# A minibinder on the helical face of a bacterial glyoxalase-family protein

The surface this binder covers is built from two target helices, together with a short loop, the start of a strand and a nearby lysine. It mixes nonpolar patches with charged side chains, and it belongs to a bacterial glyoxalase/bleomycin resistance protein/dioxygenase.

Target sequence: MSIESASLTVVTNHLPQTRLFYEAHFGAYSVFDCAWYVVLRFKSSSGQEICLIEPQSGMNVFAGGAFLNLQVKDVDQLHARLSAAGLSPVVPLEDHPWGDRGFGVLDPAGLIVYCYQSIAPAAEFQKYFIINP

The binder has 73 residues and meets this surface with its first two helices and its N-terminal loop.

Starting binder sequence: GEKSFYETNISFLKALKAESEKISSEELRGLLKSNFKFAKELSADDEEEKKELKKIKRYLKKEFPDLYEEVVQ

Backbone model:
Amino acid sequence: MSIESASLTVVTNHLPQTRLFYEAHFGAYSVFDCAWYVVLRFKSSSGQEICLIEPQSGMNVFAGGAFLNLQVKDVDQLHARLSAAGLSPVVPLEDHPWGDRGFGVLDPAGLIVYCYQSIAPAAEFQKYFIINP
Amino acid sequence: GEKSFYETNISFLKALKAESEKISSEELRGLLKSNFKFAKELSADDEEEKKELKKIKRYLKKEFPDLYEEVVQ
Repeated sequence: MSIESASLTVVTNHLPQTRLFYEAHFGAYSVFDCAWYVVLRFKSSSGQEICLIEPQSGMNVFAGGAFLNLQVKDVDQLHARLSAAGLSPVVPLEDHPWGDRGFGVLDPAGLIVYCYQSIAPAAEFQKYFIINP
Repeated sequence: GEKSFYETNISFLKALKAESEKISSEELRGLLKSNFKFAKELSADDEEEKKELKKIKRYLKKEFPDLYEEVVQ
């Protein structure tokens, strides 16, 4: 058995603005859209998706406590483009000892989007990586 | 299933146009500049996409004329 795909659905009162955020800044495009539920796909080799839904009966609006992690080819170029577009990172662009260089921005739903490239981890963090020989 | 470079960019611009009166001019400018710069970067190594970028510019000039010069810089 294997999981064929996975995605996250964010419940938001800001669905139109949130979809535009992903479409504008990350080149996402809709593959399903009935106005109150939208599935966005990133242009990537695996076709990763994020889903947005307006609150339905019994649903709570997303209130934080999650990050979306986007691995990109050139995190510095992305950071410069988003900064020029008026976005202020909530997580500043830095190298991290666990092996990434990244920054985080807020989407209109309040989800943190952490954008990063892999880098060599610091020596003290190498012991935490799980090796699959 | 995957949308073409042109289809993706035009779909975004139409959606943005439909929402343009509901967002601030600063946010509109930011979304347009970010999207165009991303499209330009993506098309840098693809001649078909460079041709499609010209069509995207025509749409921008027609539908967002006051912002066109700033956006396509």

All structures and effects on binding described here come from computational prediction, with no laboratory measurement behind them. Each mutant is made from the best design so far, called the template, and is compared with it. Target residues are always identified as such; the others belong to the binder.

## Helix 2 and its neighbours

It would seem from the prediction that L42E leaves affinity for the target much higher. Leu42, on helix 2, has no consistent partner, whereas the glutamate lies against target Lys43 and forms a salt bridge with it. That charge pairing probably explains the gain, which comes despite the loss of a backbone hydrogen bond between Ser34 and target Arg81. This mutant becomes the template.

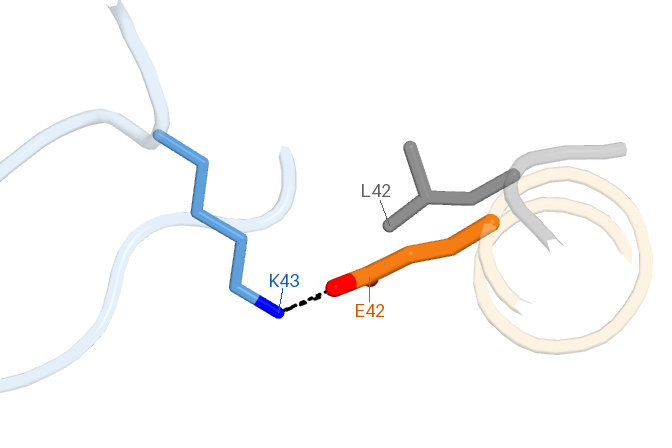
L42E beside target Lys43, with the old side chain in gray, the new one in orange and the target residue in blue. Dashes in these pictures mark polar contacts in a single prediction; only those that persist from model to model count as bonds in the text.

In predicted affinity, N35V marks a steep decline from the template. Asn35, on helix 2, rests on target Ala24, and their backbones share a hydrogen bond. With valine the binder cannot be placed reliably, perhaps because a β-branched side chain suits such a close approach poorly. Asn35 stays.

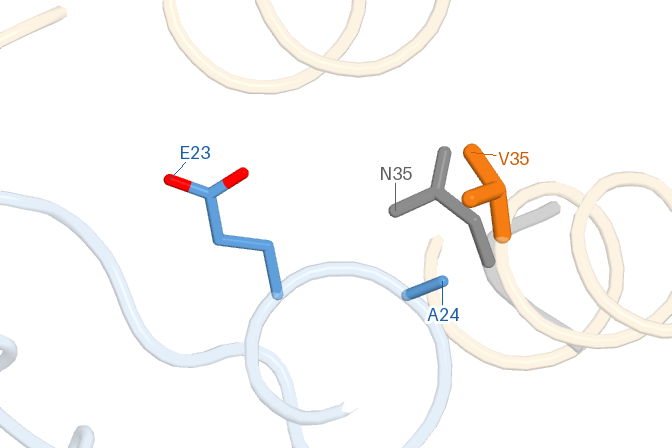
N35V, shown with target Glu23 and Ala24.

One would expect the mutant carrying A15V and E42W to bind far more weakly than the template. Ala15, on helix 1, only grazes target Leu20, while Glu42 pairs with target Lys43. The mutant yields no trustworthy complex and is set aside. Replacing the carboxylate with a bulky indole is a plausible cause, but its effect cannot be separated from that of the valine.

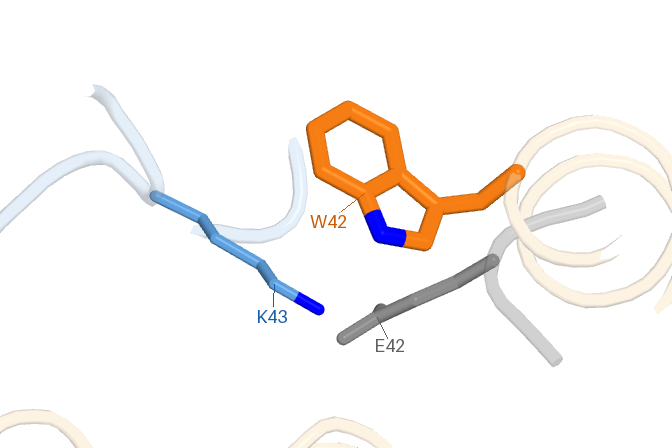
E42W, shown with target Lys43.

S34E appears to leave modelled affinity much lower. Ser34, on helix 2, sits against target His25 and hydrogen-bonds to target His25, Arg81 and the backbone of Ala24. No convincing arrangement emerges for the glutamate. Its charge might seem to suit an arginine neighbour, but it is probably too long for the niche that the hydroxyl occupies. The serine is retained.

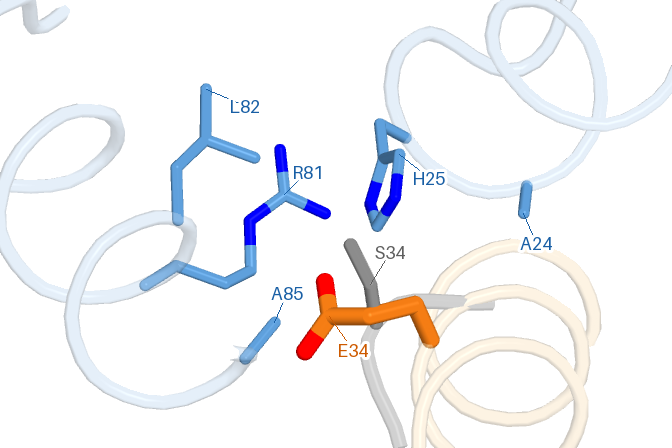
S34E among target Ala24, His25, Arg81, Leu82 and Ala85.

For E41H, the computed affinity shows a large drop from the template. Glu41, on helix 2, hydrogen-bonds to target Gln77, and in the starting design it forms a salt bridge with target Arg81. How the histidine mutant docks is uncertain, so one can only infer that this spot favors the reach and negative charge of glutamate, which remains in place.

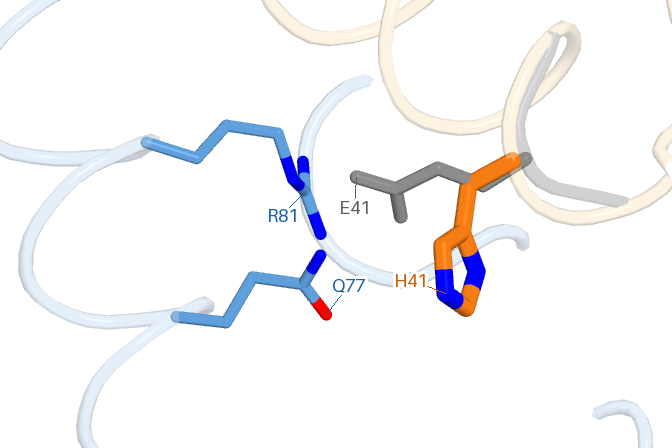
E41H, shown with target Gln77 and Arg81.

The G30D mutant is expected to bind more weakly than the template. Gly30, on helix 2, brushes target His25 and Ala85. Aspartate settles against that alanine, and Asn35 gains a hydrogen bond to the backbone of target Glu23. These added contacts do not explain the decline, although stripping water from a carboxylate beside a methyl group may be costly. Glycine is kept.

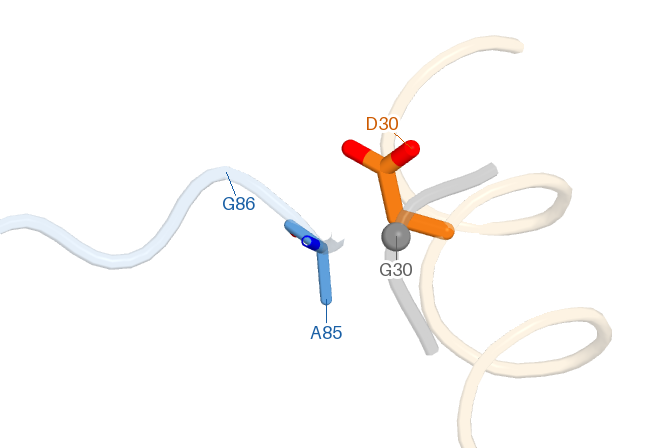
G30D, shown with target Ala85 and Gly86.

## The central patch over the target's first helix

Together, F12I and F38Y seem to leave predicted affinity about where it was. On helix 1, Phe12 covers target Leu20, Glu23 and Ala24, whereas isoleucine meets target Glu23 and Gly27. On helix 2, Tyr38 preserves the ring's contacts with target Phe26, Gly27 and Arg81. Elsewhere, Ser34 and Glu41 gain contacts while Glu19 and Glu42 lose packing, so the changes may offset one another. The template is unchanged.

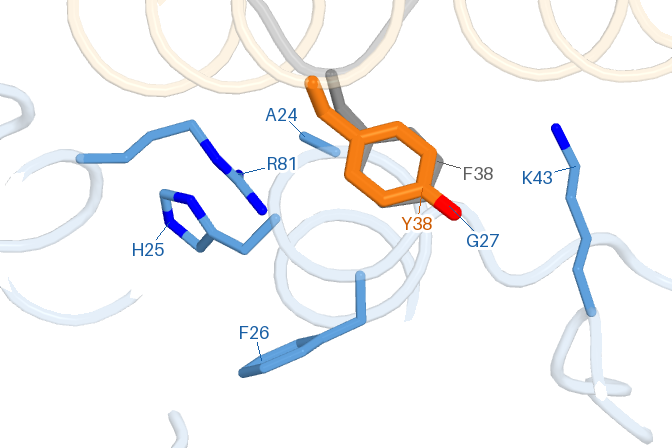
F38Y among target Ala24, His25, Phe26, Gly27, Lys43 and Arg81.

The affinity prediction for A15R is an improvement over the template. Where alanine hardly reaches target Leu20, arginine extends from helix 1 to form a salt bridge with target Glu23 and lie along target Arg19. The bridge and packing presumably outweigh repulsion between the neighbouring positive charges. Ser34 also recovers its backbone hydrogen bond with target Arg81, while Glu19 leaves target Pro16. Arg15 is carried forward.

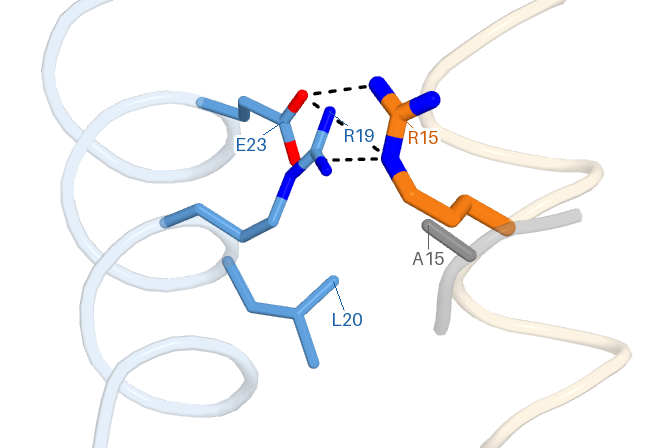
A15R, shown with target Arg19, Leu20 and Glu23.

One would expect L31Q to bind about as tightly as the template. Leu31, on helix 2, touches target Ala24 and His25, and glutamine keeps only the alanine contact. Its methylene groups may supply enough nonpolar surface to stand in for leucine, but the substitution is not adopted.

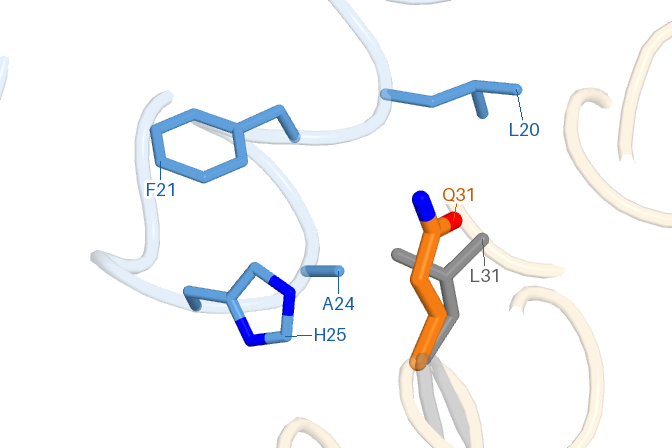
L31Q among target Leu20, Phe21, Ala24 and His25.

## The N-terminal edge and the contacts around target Ala24

It would seem that K3P leaves computed affinity higher. In the N-terminal loop, both lysine and proline lean on target Tyr29. Arg15 gains packing against target Glu23, while Thr8 loses it with target Tyr29 and Ser34 with target His25. Proline rings often sit well on aromatic faces and also restrict the backbone, and either property could help here. Pro3 joins the template.

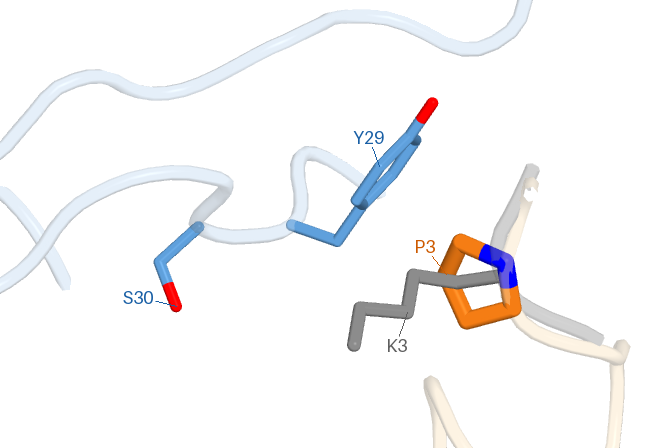
K3P, shown with target Tyr29 and Ser30.

N35I registers as a sharp fall in predicted affinity. Isoleucine still meets target Ala24, as asparagine does, but other contacts rearrange. Pro3 leaves target Tyr29, Arg15 leaves target Arg19 and Leu20, Tyr6 moves onto target Tyr29 and Lys43, and Glu7 approaches the like charge of target Glu23. Taken with N35V, this suggests that a nonpolar, β-branched residue here disturbs the seating of the whole binder. The template keeps asparagine.

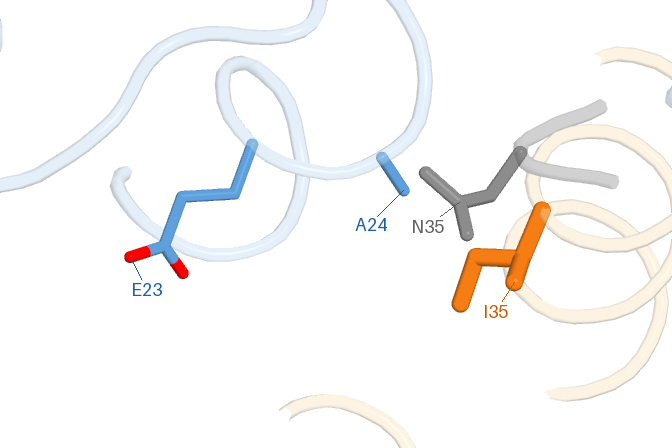
N35I, shown with target Glu23 and Ala24.

With F5L and L31M, one would expect tighter binding than with the template. Position 5, on helix 1, only skims target Lys43 before and after. Met31 keeps target Ala24 and trades target His25 for Leu20, a reasonable partner for a flexible nonpolar chain. New hydrogen bonds involving backbone link Pro3 to target Lys43 and Asn35 to target Glu23, and Lys22 reaches target Pro16, though Glu41 loses its bond to target Gln77. Both substitutions are carried forward, and neither can be credited alone.

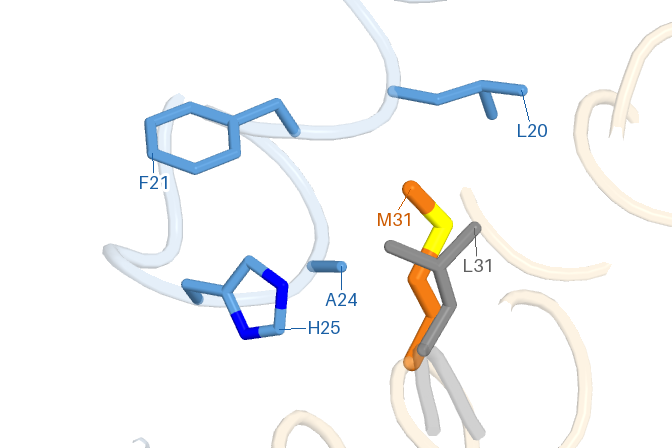
L31M among target Leu20, Phe21, Ala24 and His25.

## Around target Arg81

K37A apparently leaves modelled affinity much as it was. On helix 2, alanine touches target Arg81 as lysine does, suggesting that the long charged chain is dispensable. Glu42 and Glu49 pick up salt bridges to target Lys43 and Glu41 moves against target Arg81, but Pro3 loses its hydrogen bond and Lys22 its packing. The template retains Lys37.

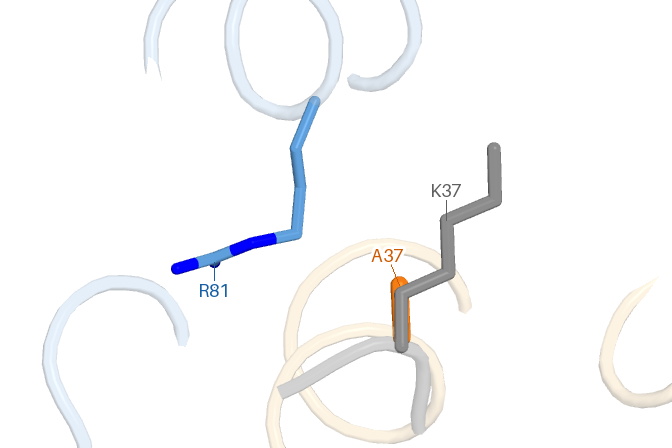
K37A, shown with target Arg81.

For R15A with S34E, the predicted affinity is far below that of the template. The pair removes both the arginine that bridges to target Glu23 and the hydroxyl lodged by target His25 and Arg81, and no dependable binding mode remains. S34E alone fares very badly on an earlier template, so the share due to R15A cannot be judged. Neither is kept.

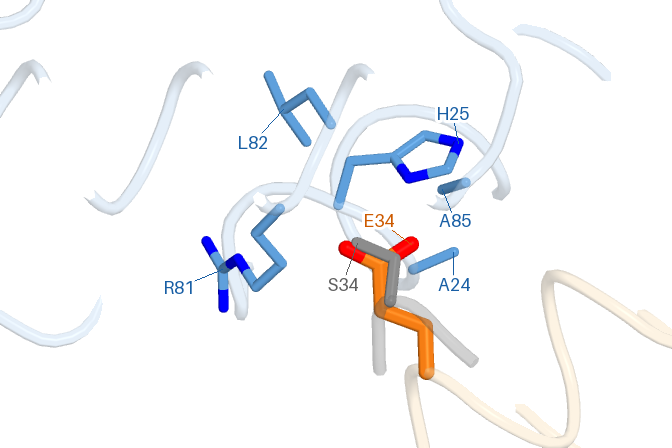
S34E, shown with target Ala24, His25, Arg81, Leu82 and Ala85.

The mutant combining T8R and F38H is expected to bind about as tightly as the template. Thr8, on helix 1, makes only glancing contact with target Gly27 through Tyr29; arginine rests on that tyrosine but brings its charge near target Lys43. His38 keeps target Phe26 and exchanges target Gly27 for Arg81. The recently gained contacts of Pro3, Lys22 and Asn35 disappear. Gains and costs may cancel, and the template stands.

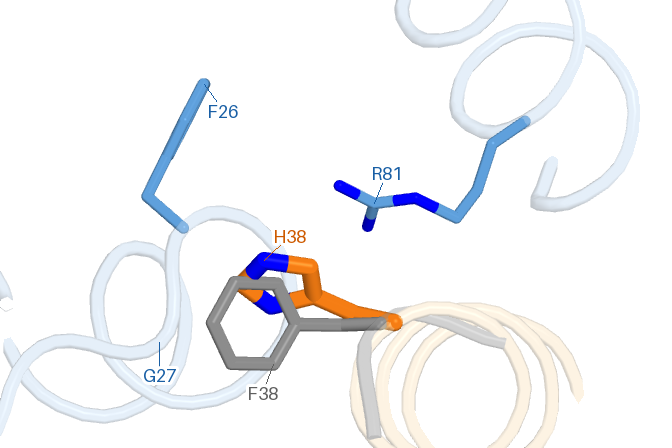
F38H, shown with target Phe26, Gly27 and Arg81.

## Helix 3 and the region near target Ala85

It would seem that K54R leaves predicted affinity where it was. Position 54 lies on helix 3, where neither side chain engages the target consistently. Little would be expected of a charge-preserving exchange away from the interface, and lysine stays.

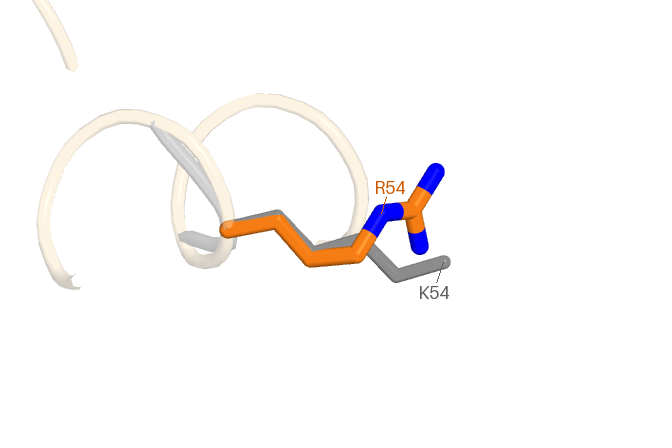
K54R, with no target residue near enough to be drawn.

In computed affinity, K33L shows no real departure from the template. Lysine and leucine alike make only marginal contact from helix 2 with target Ala84, so the added hydrophobic surface probably has little to cover. Thr8 gains packing with target Tyr29, while Lys22 leaves target Pro16 and Asn35 loses a hydrogen bond to the backbone of target Ala24. The substitution is not taken up.

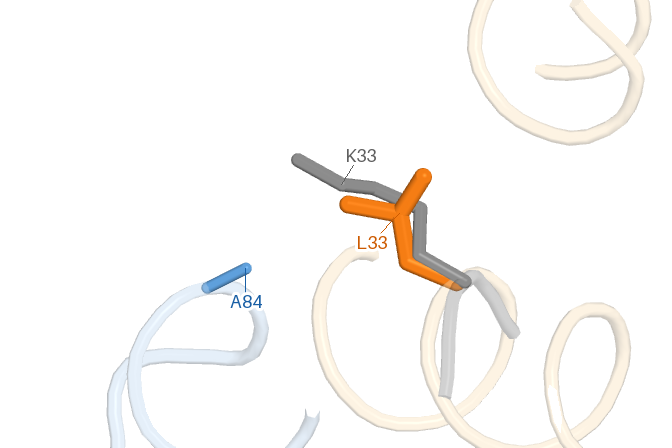
K33L, shown with target Ala84.

One would expect S34I to bind far more weakly than the template. Isoleucine lacks the hydroxyl that bonds to target His25 and Arg81, and the binder no longer finds a credible position. Since acidic and hydrophobic replacements both fare badly, small size, hydrogen bonding or both probably matter here. Ser34 remains.

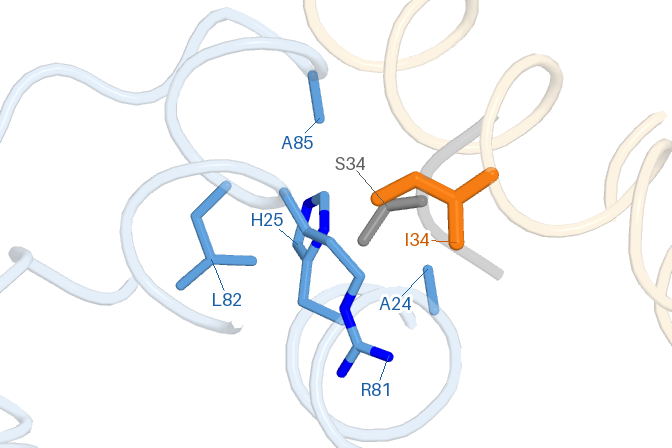
S34I among target Ala24, His25, Arg81, Leu82 and Ala85.

L16A with G30V appears to leave predicted affinity essentially unchanged. Shortening Leu16, on helix 1, gives up most of its contact with target Leu20, while Val30 spreads over target Ala85, Gly86 and Leu87, well beyond the reach of glycine. Glu2 and Thr8 engage target Lys43, and Lys22 gains a backbone hydrogen bond with target Gln17, but Asn35 loses its bonds to the backbone of target Glu23 and Ala24. The new contacts may simply compensate for the old, and neither substitution is adopted.

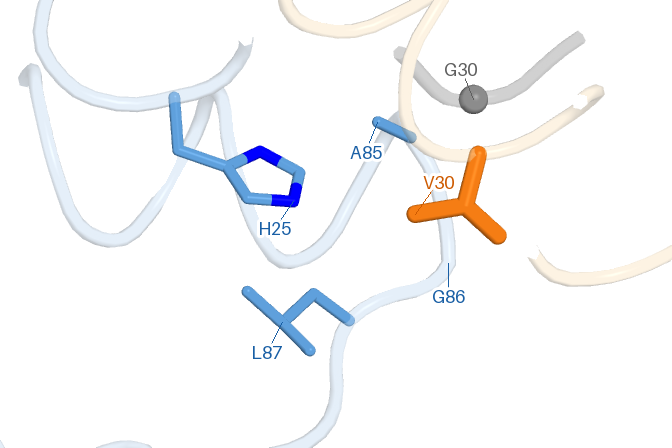
G30V among target His25, Ala85, Gly86 and Leu87.

## The interface as a whole

The best design of the series carries K3P, F5L, A15R, L31M and L42E. It is predicted to bind far better than the starting design, and its interface is modelled with confidence.

Final binder sequence: GEPSLYETNISFLKRLKAESEKISSEELRGMLKSNFKFAKEESADDEEEKKELKKIKRYLKKEFPDLYEEVVQ

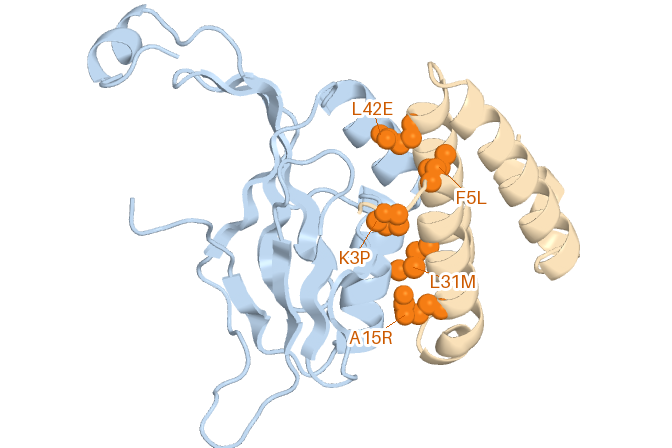
The whole final complex, with the target in pale blue, the binder in pale orange and the side chains that differ from the start as orange spheres.

The predictions favor a compact polar centre on helix 2, with Ser34 bonding to target His25 and Arg81, and Asn35 to the backbone of target Glu23 and Ala24. Around it they favor nonpolar cover: Phe12, Leu16 and Met31 over the patch formed by target Leu20 and Ala24, and a ring at position 38 against target Phe26. This cover looks more tolerant than the centre, although most of the evidence comes from paired substitutions.

Toward the edges, the predictions favor proline at position 3 against target Tyr29, arginine at 15 opposite target Glu23, and glutamate at 41 by target Gln77 and Arg81. Glutamate is also strongly preferred to leucine at 42, near target Lys43, though its salt bridge comes and goes and is absent from the final model. Positions 33, 37 and 54 are indifferent to the substitutions tried. The changes to avoid, on these predictions, are larger side chains at 34, β-branched hydrophobic residues at 35, histidine at 41, aspartate at 30, and the combination of valine at 15 with tryptophan at 42.